The target was the HicB-like antitoxin of toxin-antitoxin system domain-containing protein from Planctomycetota.

Target sequence: MQTFTVTIAKGEKFYIAQCKEHSNCFTQGKTIEEAIHNIKEVIELILEIKKPKIKVVLKEALVNAL

Starting antibody Fv, numbered sequentially along each chain: VH: EVQLVQSGAEVKKPGESLKISCKGSGYTDPNAFDGWVRQMPGKGLEWMGIIYIVTSMTRYSPSFQGQVTISADKSITTAYLQWSSLKASDTAMYYCARKPGFRSTDEFPLWGQGTLVTVSS VL: DIVMTQTPLSSPVTLGQPASISCRSSQSLLDDDGNNYLSWLQQRPGQPPRLLIYEASNRASGVPDRFSGSGAGTDFTLKISRVEAEDVGVYYCMQLYQAPWTFGGGTKVEIK

Computed backbone of the complex, before any changes:
């Protein structure tokens, strides 16, 4: 079972959850908890991986890269 | 109230290209998944693939992989289904279905009105 | 691929009487959290599909309470407690458990 590294940063109005292993695998949420839930669902539905294990890394620096 | 509005019916010849659309109207959350479903004349339903509209991440059903292209424009909450070279066997009704947001279960509550594609040789 | 088998193929029903539609999957649709990834769709003549039931037993918004879903694992049932004229159409079960997502062959409900 693959573990995905998810970085979370605050964007303008939403938190952005970005999967490190797949550059086009990201989502947004109103809260950190919502963003984590949303990225799990993207991984499940699009990558076909049930109950993905994720490692969460909180990064404020990612706001500046956006 | 959210509605899915699909582009109009198409009559095409084999070998022509085609791009049909499915636009969300009303309040629409781009954190949505759009799926495309084919219904061949007199037949049941078959999933073609899905797309996460925000990022354009896509998954194709195996029988449609390489046969069509699914794409999205998140700025207008629109998904597209595209053929580079139509075949007569592509004659069918095409529905889009949408899972809006992530707050509920894995269901597709929203369905477009359908786009009839007729490919005649 | 998960094969979805619907019975009956056609269900002629007297107006006001119940109808029952069966759907069987070739493998369990039940996940570790107890969710069944089974939906029921209605397609009225000349219309797009409409979601009736999700997760085997949950009625979608705007669906009348005469529609109910039950079952788990591999065996699922859609019931219409009192068939009305507007219920004529083809009913499909659909699994979202495993890609490729698949539909049953459909059950035509008609008034006799």
């Amino acid at each position: 079972m693959q573990t995905f590294t998810v970085t979370i940063a605050k964007g303008e109005k939403f938190y952005i959850a970005q999967c490190k292993e797949h550059s086009n695998c990201f989502t947004q949420g109103k809260t950190i908890e919502e963003a984590i839930h949303n990225i799990k669902e993207v991984i499940e539905l699009i990558l076909e991986i049930k109950k993905p294990k994720i490692k969460v890394v909180l990064k404020e620096a990612l706001v500046n890269a956006l | 109230e959210v509605q899915l509005v699909q582009s109009g019916a198409e009559v095409k010849k084999p070998g022509e290209s085609l791009k049909i659309s499915c636009k969300g109207s009303g309040y629409t959350d781009p954190n949505a998944f759009d799926g495309w479903v084919r219904q061949m004349p007199g037949k049941g339903l078959e999933w073609m693939g899905i797309i996460y509209i925000v990022t354009s991440m896509t998954r194709y059903s195996p029988s449609f992989q390489g046969q069509v292209t699914i794409s999205a424009d998140k700025s207008i909450t629109t998904a597209y289904l595209q053929w580079s070279s139509l075949k007569a066997s592509d004659t069918a009704m095409y529905y889009c279905a949408r899972k809006p947001g992530f707050r509920s279960t894995d269901e597709f509550p929203l369905w477009g009105q359908g786009t009839l594609v007729t490919v005649s040789s | 691929d998960i094969v979805m088998t619907q019975t009956p193929l056609s269900s002629p029903v007297t107006l006001g009487q119940p109808a029952s539609i069966s759907c069987r999957s070739s493998q369990s649709l039940l996940d570790d959290d107890g969710n069944n990834y089974l939906s029921w769709l209605q397609q009225r003549p000349g219309q797009p599909p409409r979601l009736l039931i999700y997760e085997a037993s949950n009625r979608a918004s705007g669906v009348p309470d005469r529609f109910s879903g039950s079952g788990a694992g591999t065996d699922f049932t859609l019931k219409i407690s009192r068939v009305e004229a507007e219920d004529v159409g083809v009913y499909y079960c659909m699994q979202l458990y495993q890609a490729p997502w698949t539909f049953g062959g459909g059950t035509k409900v008609e008034i006799k």

All structures and binding outcomes described here are computed predictions, with no affinity measurements behind them.

The first mutant carried the heavy-chain edit H:F33→Q. In CDR-H1, H:F33 lay against E41, V42, L45 and I46 of a target helix. The mutant was predicted to bind worse than the starting design, which remained the current lead. It could not be placed reliably on the target, so its contacts were unknown, but a flexible, polar glutamine was probably a poor cover for this largely hydrophobic patch.

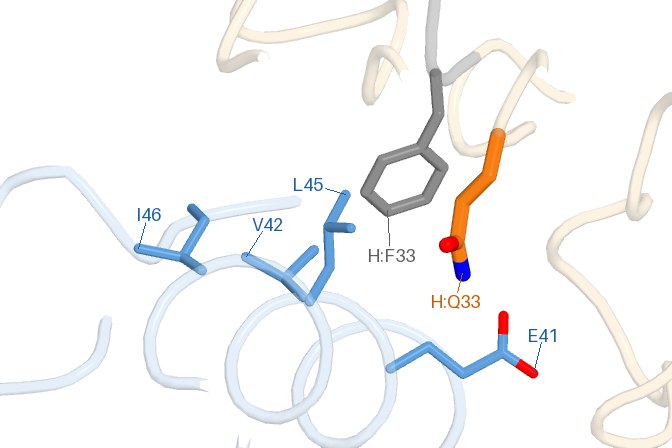
H:F33→Q beside target E41, V42, L45 and I46, with the old side chain in gray, the new one in orange and target residues in blue. Dashes in these pictures mark polar contacts in a single prediction; only those that persist from model to model count as bonds in the text.

H:T58→S altered a CDR-H2 residue that only grazed target I46. The edit was predicted to be tolerated but offered no gain and was not kept. Serine grazed I46 in the same way, while H:I50 lost its contact with target L45. The threonine methyl group apparently contributed little.

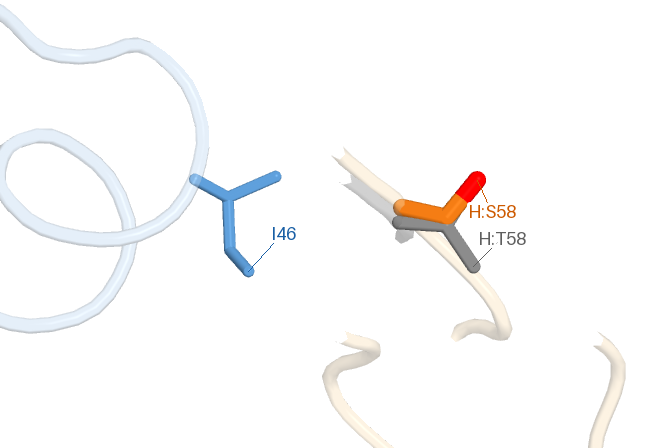
H:T58→S beside target I46.

In H:Y52→D/H:F102→G, two aromatic residues were replaced. H:Y52 in CDR-H2 hydrogen-bonded to target T27 and packed against T27, V42 and I46, whereas H:F102 in CDR-H3 only brushed target H37, N38 and E41. The pair scored below the current lead and was dropped. No dependable binding mode emerged. Placing a charge beside hydrophobic target residues may have been costly, although the effects of the two edits could not be separated.

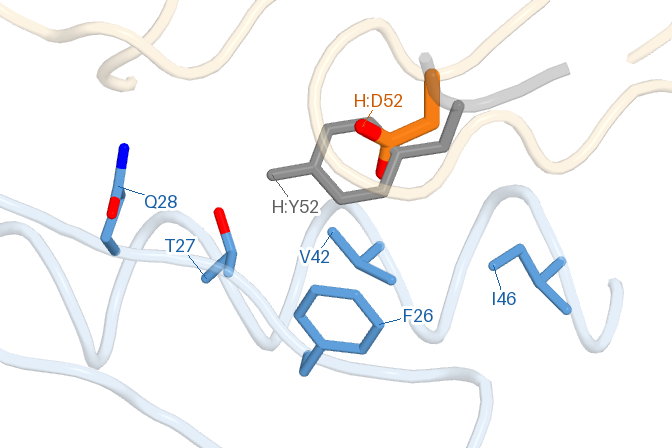
H:Y52→D with target F26, T27, Q28, V42 and I46.

The light-chain edit L:A99→G removed the methyl group from a CDR-L3 residue that rested against target E48. This mutant was predicted to bind better and became the current lead. The backbone of L:G99 now formed a hydrogen bond with E48, suggesting that the smaller, more flexible residue let the main chain settle against this target loop.

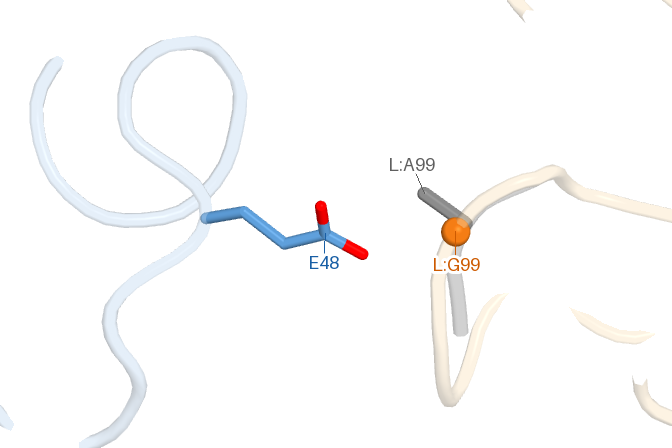
L:A99→G beside target E48.

H:T58→I/H:T105→N changed one residue in marginal contact with target I46 and another, in CDR-H3, with no persistent target contact. It scored level with the current lead and was not carried forward. H:I58 still only skimmed I46, and H:N105 found no stable partner, consistent with both positions lying at the margin of the interface.

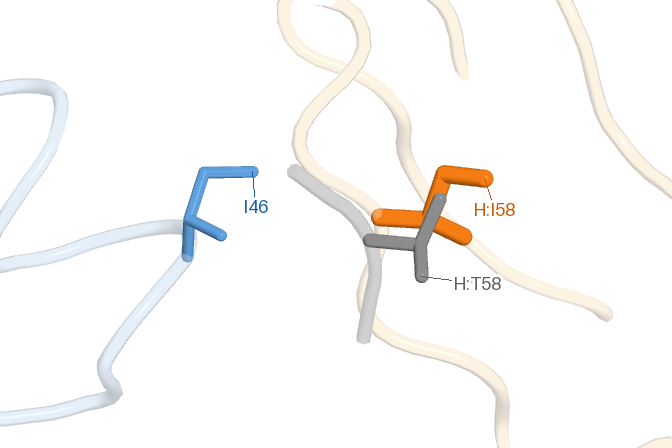
H:T58→I beside target I46.

H:F33→T put a small, branched residue in place of the ring covering target E41, V42, L45 and I46. The edit was predicted to be severely damaging and was discarded. The model gave no reliable arrangement of the complex. Threonine was probably too short and too polar to span the helix face as phenylalanine had.

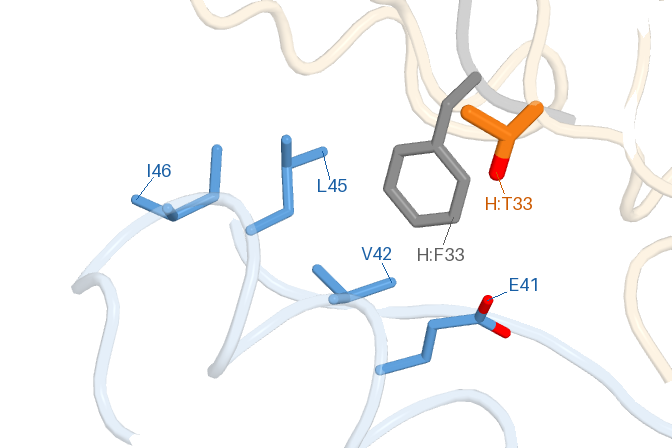
H:F33→T with target E41, V42, L45 and I46.

Two CDR-H3 edits were combined in H:F102→G/H:D106→L. In the current lead, H:F102 lay against target E34. H:D106 had no consistent contact, although in the starting design it had sat near the like charge of target E41. The combination was predicted to be advantageous, and both edits joined L:A99→G in the current lead. The backbone of H:G102 hydrogen-bonded to E41, and H:L106 packed against target L45. Closer backbone approach, added hydrophobic contact and removal of an acid near E41 were all plausible contributors, but neither edit was tested alone.

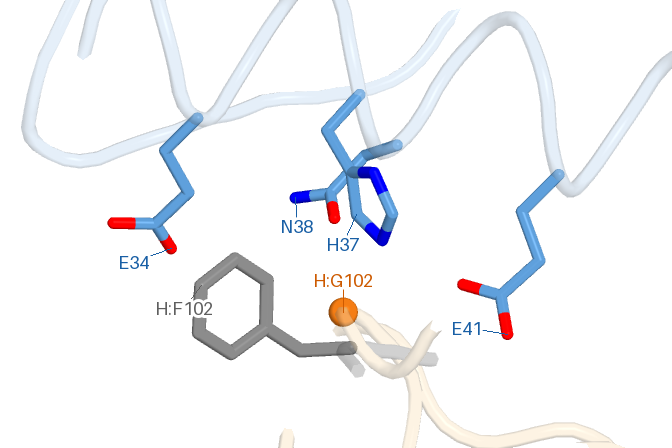
H:F102→G with target E34, H37, N38 and E41.

H:F33→L/L:W101→Y altered two residues that shared target L45: L:W101 touched it from CDR-L3, and H:F33 covered it along with E41, V42 and I46. The mutant scored far below the current lead and was rejected. Its position on the target was too uncertain to assign contacts. Since leucine is hydrophobic, one possible reading was that H:33 also needed the broad face of an aromatic ring, though the light-chain edit confounded the comparison.

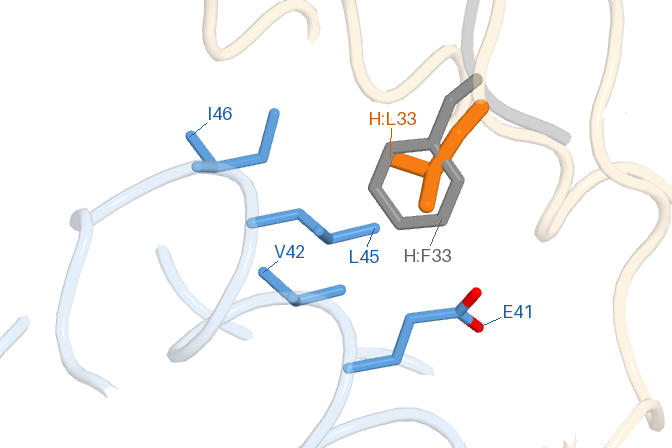
H:F33→L with target E41, V42, L45 and I46.

H:V54→L/L:W101→Y paired the same replacement of the tryptophan on target L45 with an edit at a CDR-H2 valine that had no lasting target contact. Predicted binding was far better, and this mutant became the current lead. H:L54 reached T27 and Q28 on the target strand, while L:Y101 only brushed L45. Two hydrogen bonds disappeared, from H:R59 to the target L45 backbone and from the L:G99 backbone to target E48. The added strand contact may have outweighed these losses, although neither edit was isolated. The result also pointed to H:F33→L as the likelier liability in the preceding mutant.

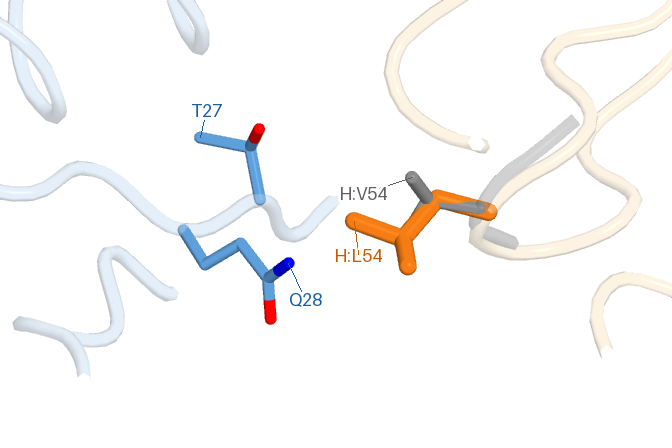
H:V54→L beside target T27 and Q28.

In H:L106→N/L:Y37→L, the edited residues were the leucine resting on target L45 and a CDR-L1 tyrosine that lightly touched target K50. The pair was predicted to be tolerated, without displacing the current lead. H:N106 made no sustained contact, and L:L37 remained at the fringe of K50. Packing between H:106 and L45 therefore seemed dispensable in this background.

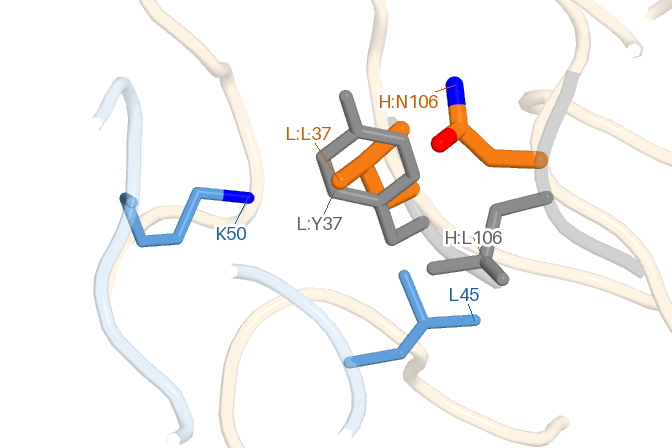
H:L106→N/L:Y37→L with target L45 and K50.

L:P100→Y replaced a CDR-L3 proline in glancing contact with target E48. It was predicted to be damaging and was not retained. Tyrosine touched E48 just as lightly, and H:R59 lost its packing against target I46. Hydrogen bonds nevertheless appeared from H:R59 to the target L45 backbone, and from the backbones of H:R103 and L:G99 to target H37 and E48, respectively. These contacts did not readily explain the decline; proline may have helped hold the loop in shape.

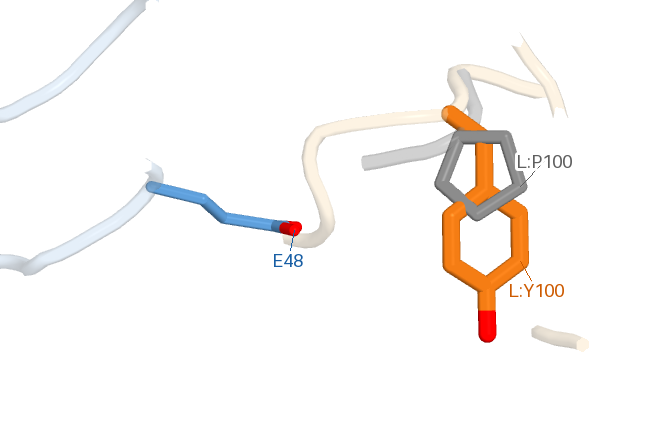
L:P100→Y beside target E48.

H:F33→Y/H:L54→Y introduced tyrosines at the position covering target E41, V42, L45 and I46 and at the one contacting target T27 and Q28. Predicted binding was essentially unchanged, and the current lead stood. H:Y33 preserved the helix packing and added hydrogen bonds to E41 and the V42 backbone. H:Y54 lay along target F26, T27 and Q28 and hydrogen-bonded to Q28, whose backbone also gained a bond from H:N31. Retaining a ring at H:33 probably preserved the fit, while the new polar bonds may only have repaid the cost of displacing water.

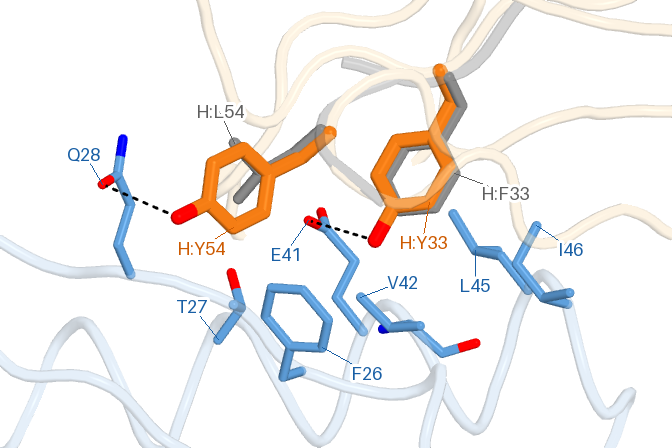
H:F33→Y/H:L54→Y with target F26, T27, Q28, E41, V42, L45 and I46.

L:Y101→V shortened a side chain that made only slight contact with target L45. The mutant scored on a par with the current lead and was set aside. Valine had no regular contact with the target, which suggested that a large aromatic residue was unnecessary here in this background.

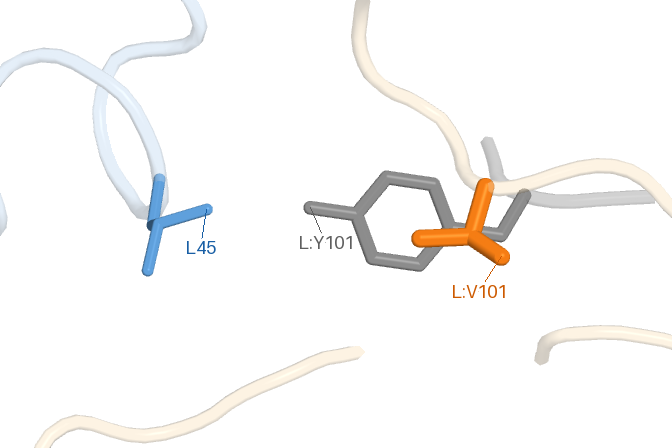
L:Y101→V beside target L45.

H:Y52→D was then examined alone, removing the ring that packed against target T27, V42 and I46 and hydrogen-bonded to T27. The mutant was predicted to bind far worse and was discarded. Aspartate retained only the I46 contact. The likely cost, with the rest of the loop unchanged, was the loss of a bridge between the target strand and helix, together with a charge placed near a hydrophobic surface.

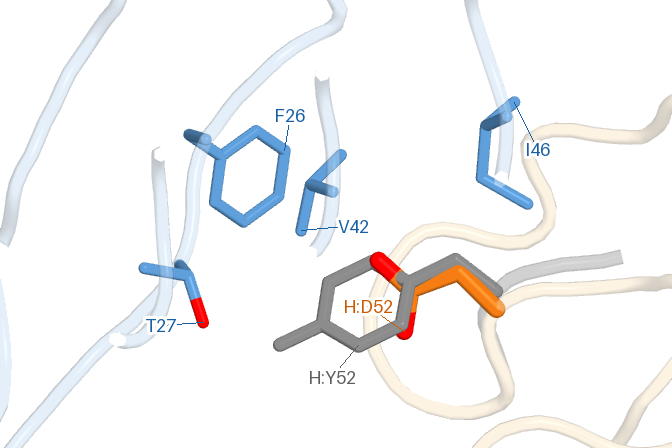
H:Y52→D with target F26, T27, V42 and I46.

H:T55→N changed a CDR-H2 residue that leaned on target F26 and hydrogen-bonded to the target N24 backbone. The edit was predicted to be neutral and was not adopted. Asparagine kept both interactions and added a bond to the F26 backbone, while the H:G102 backbone gained one to target N38. Either small polar residue appeared to suit this stretch of target backbone.

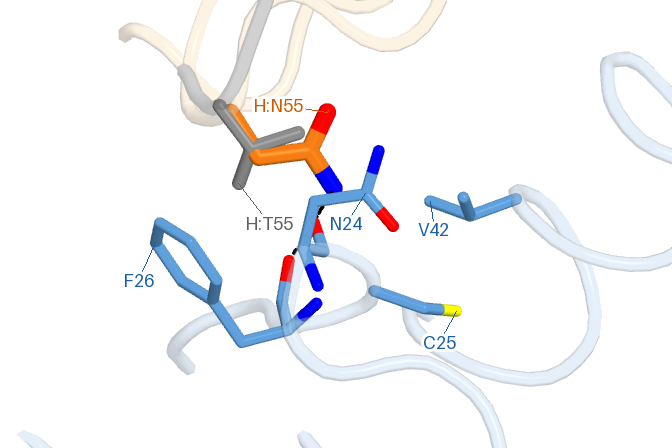
H:T55→N with target N24, C25, F26 and V42.

With H:L54→F, a ring replaced the leucine lying against target T27 and Q28. The mutant scored about the same as the current lead, which was retained. Phenylalanine extended the contact to target F26, and H:N31 gained a hydrogen bond to the Q28 backbone. As with tyrosine at this position, bulk beyond that of leucine seemed to be accommodated without benefit.

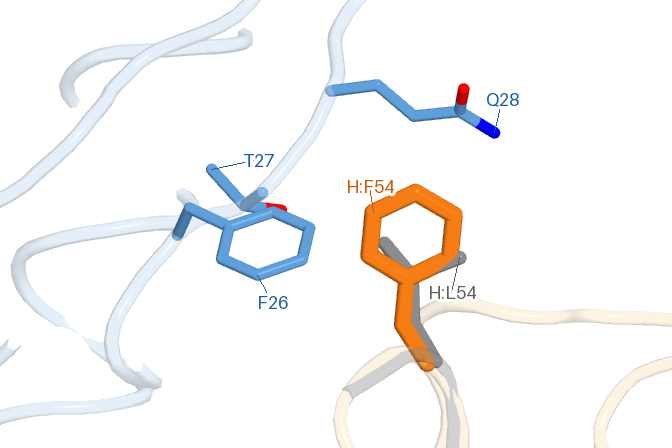
H:L54→F with target F26, T27 and Q28.

H:N31→T/H:R59→H combined edits in CDR-H1 and CDR-H2. H:N31 skimmed target T27 and N38, whereas H:R59 packed against target I46 and E48, hydrogen-bonded to the L47 backbone and formed a salt bridge with E48. The pair was predicted to be tolerated, leaving the current lead in place. H:T31 lightly touched T27, Q28 and N38. H:H59 kept the packing and hydrogen-bonded to E48, but lacked the salt bridge and the backbone bond. A polar partner for E48 may thus have been sufficient.

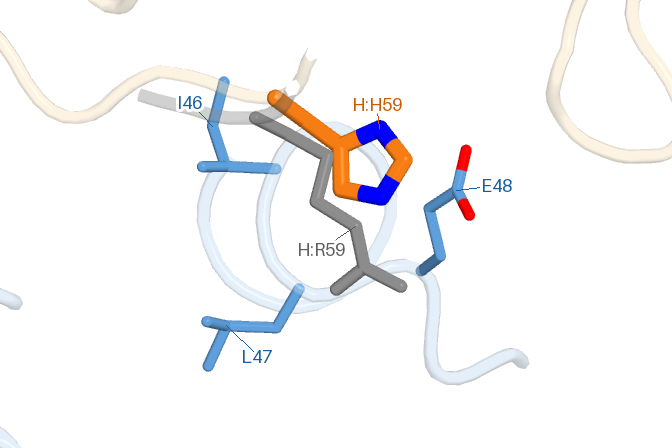
H:R59→H with target I46, L47 and E48.

H:Y52→D/H:T55→N replaced both the tyrosine spanning target T27, V42 and I46 and the threonine contacting target N24 and F26. This mutant scored about level with the current lead and was not taken forward. H:D52 again touched only I46. H:N55 packed against F26 and hydrogen-bonded to its backbone, and H:N31 bonded to the target Q28 backbone. Because H:Y52→D alone had scored far below the same lead, H:T55→N appeared to compensate for it. Extra anchoring along the strand was a possible reason, although the contacts did not fully explain so large a recovery.

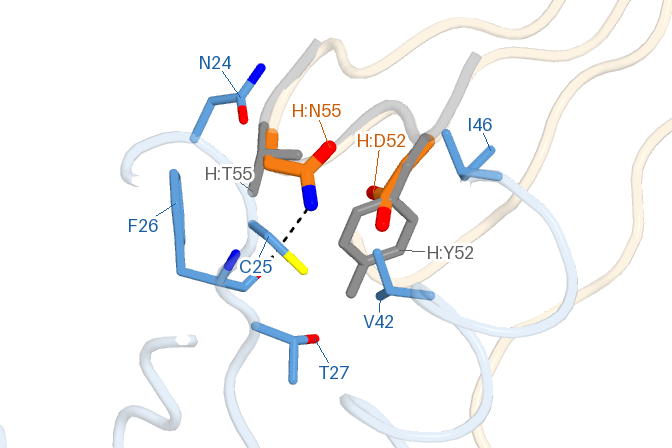
H:Y52→D/H:T55→N with target N24, C25, F26, T27, V42 and I46.

The best design overall carried H:V54→L/H:F102→G/H:D106→L/L:A99→G/L:W101→Y. It was predicted to bind far better than the starting design, and its interface was modelled with confidence.

Final sequence: VH: EVQLVQSGAEVKKPGESLKISCKGSGYTDPNAFDGWVRQMPGKGLEWMGIIYILTSMTRYSPSFQGQVTISADKSITTAYLQWSSLKASDTAMYYCARKPGGRSTLEFPLWGQGTLVTVSS VL: DIVMTQTPLSSPVTLGQPASISCRSSQSLLDDDGNNYLSWLQQRPGQPPRLLIYEASNRASGVPDRFSGSGAGTDFTLKISRVEAEDVGVYYCMQLYQGPYTFGGGTKVEIK

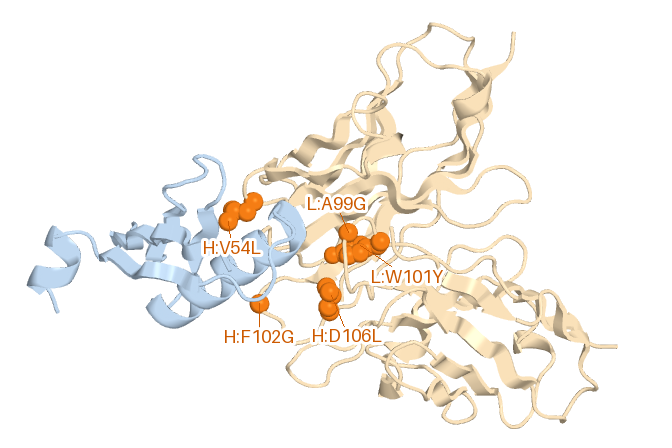
The whole final complex, with the target in pale blue, the binder in pale orange and side chains that differ from the start as orange spheres.

Taken together, the predictions favored a binder that covered the hydrophobic helix face at target V42, L45 and I46 while also engaging the strand from F26 to Q28. The clearest preference was for an aromatic ring, phenylalanine or tyrosine, at H:33. Tyrosine at H:52 linked helix and strand, leucine or an aromatic residue at H:54 reached the strand, and threonine or asparagine at H:55 bonded to the target backbone. Glycine was favored over alanine at L:99, and glycine at H:102 was favored in combination with leucine at H:106, where asparagine was later tolerated.

Around this core, the modelled interface matched target charges with H:K99 at E41, L:D33 at K51, and arginine or histidine at H:59 facing E48. H:I50 and H:M57 added hydrophobic contact with target I46, and L:Y97 engaged target K50, but of these surrounding positions only H:59 was varied. The predictions argued against non-aromatic residues at H:33, aspartate at H:52 without asparagine at H:55, and tyrosine in place of L:P100. Edits at H:58 and H:105 made little difference, and additional hydrogen bonds alone were an unreliable guide to better predicted binding.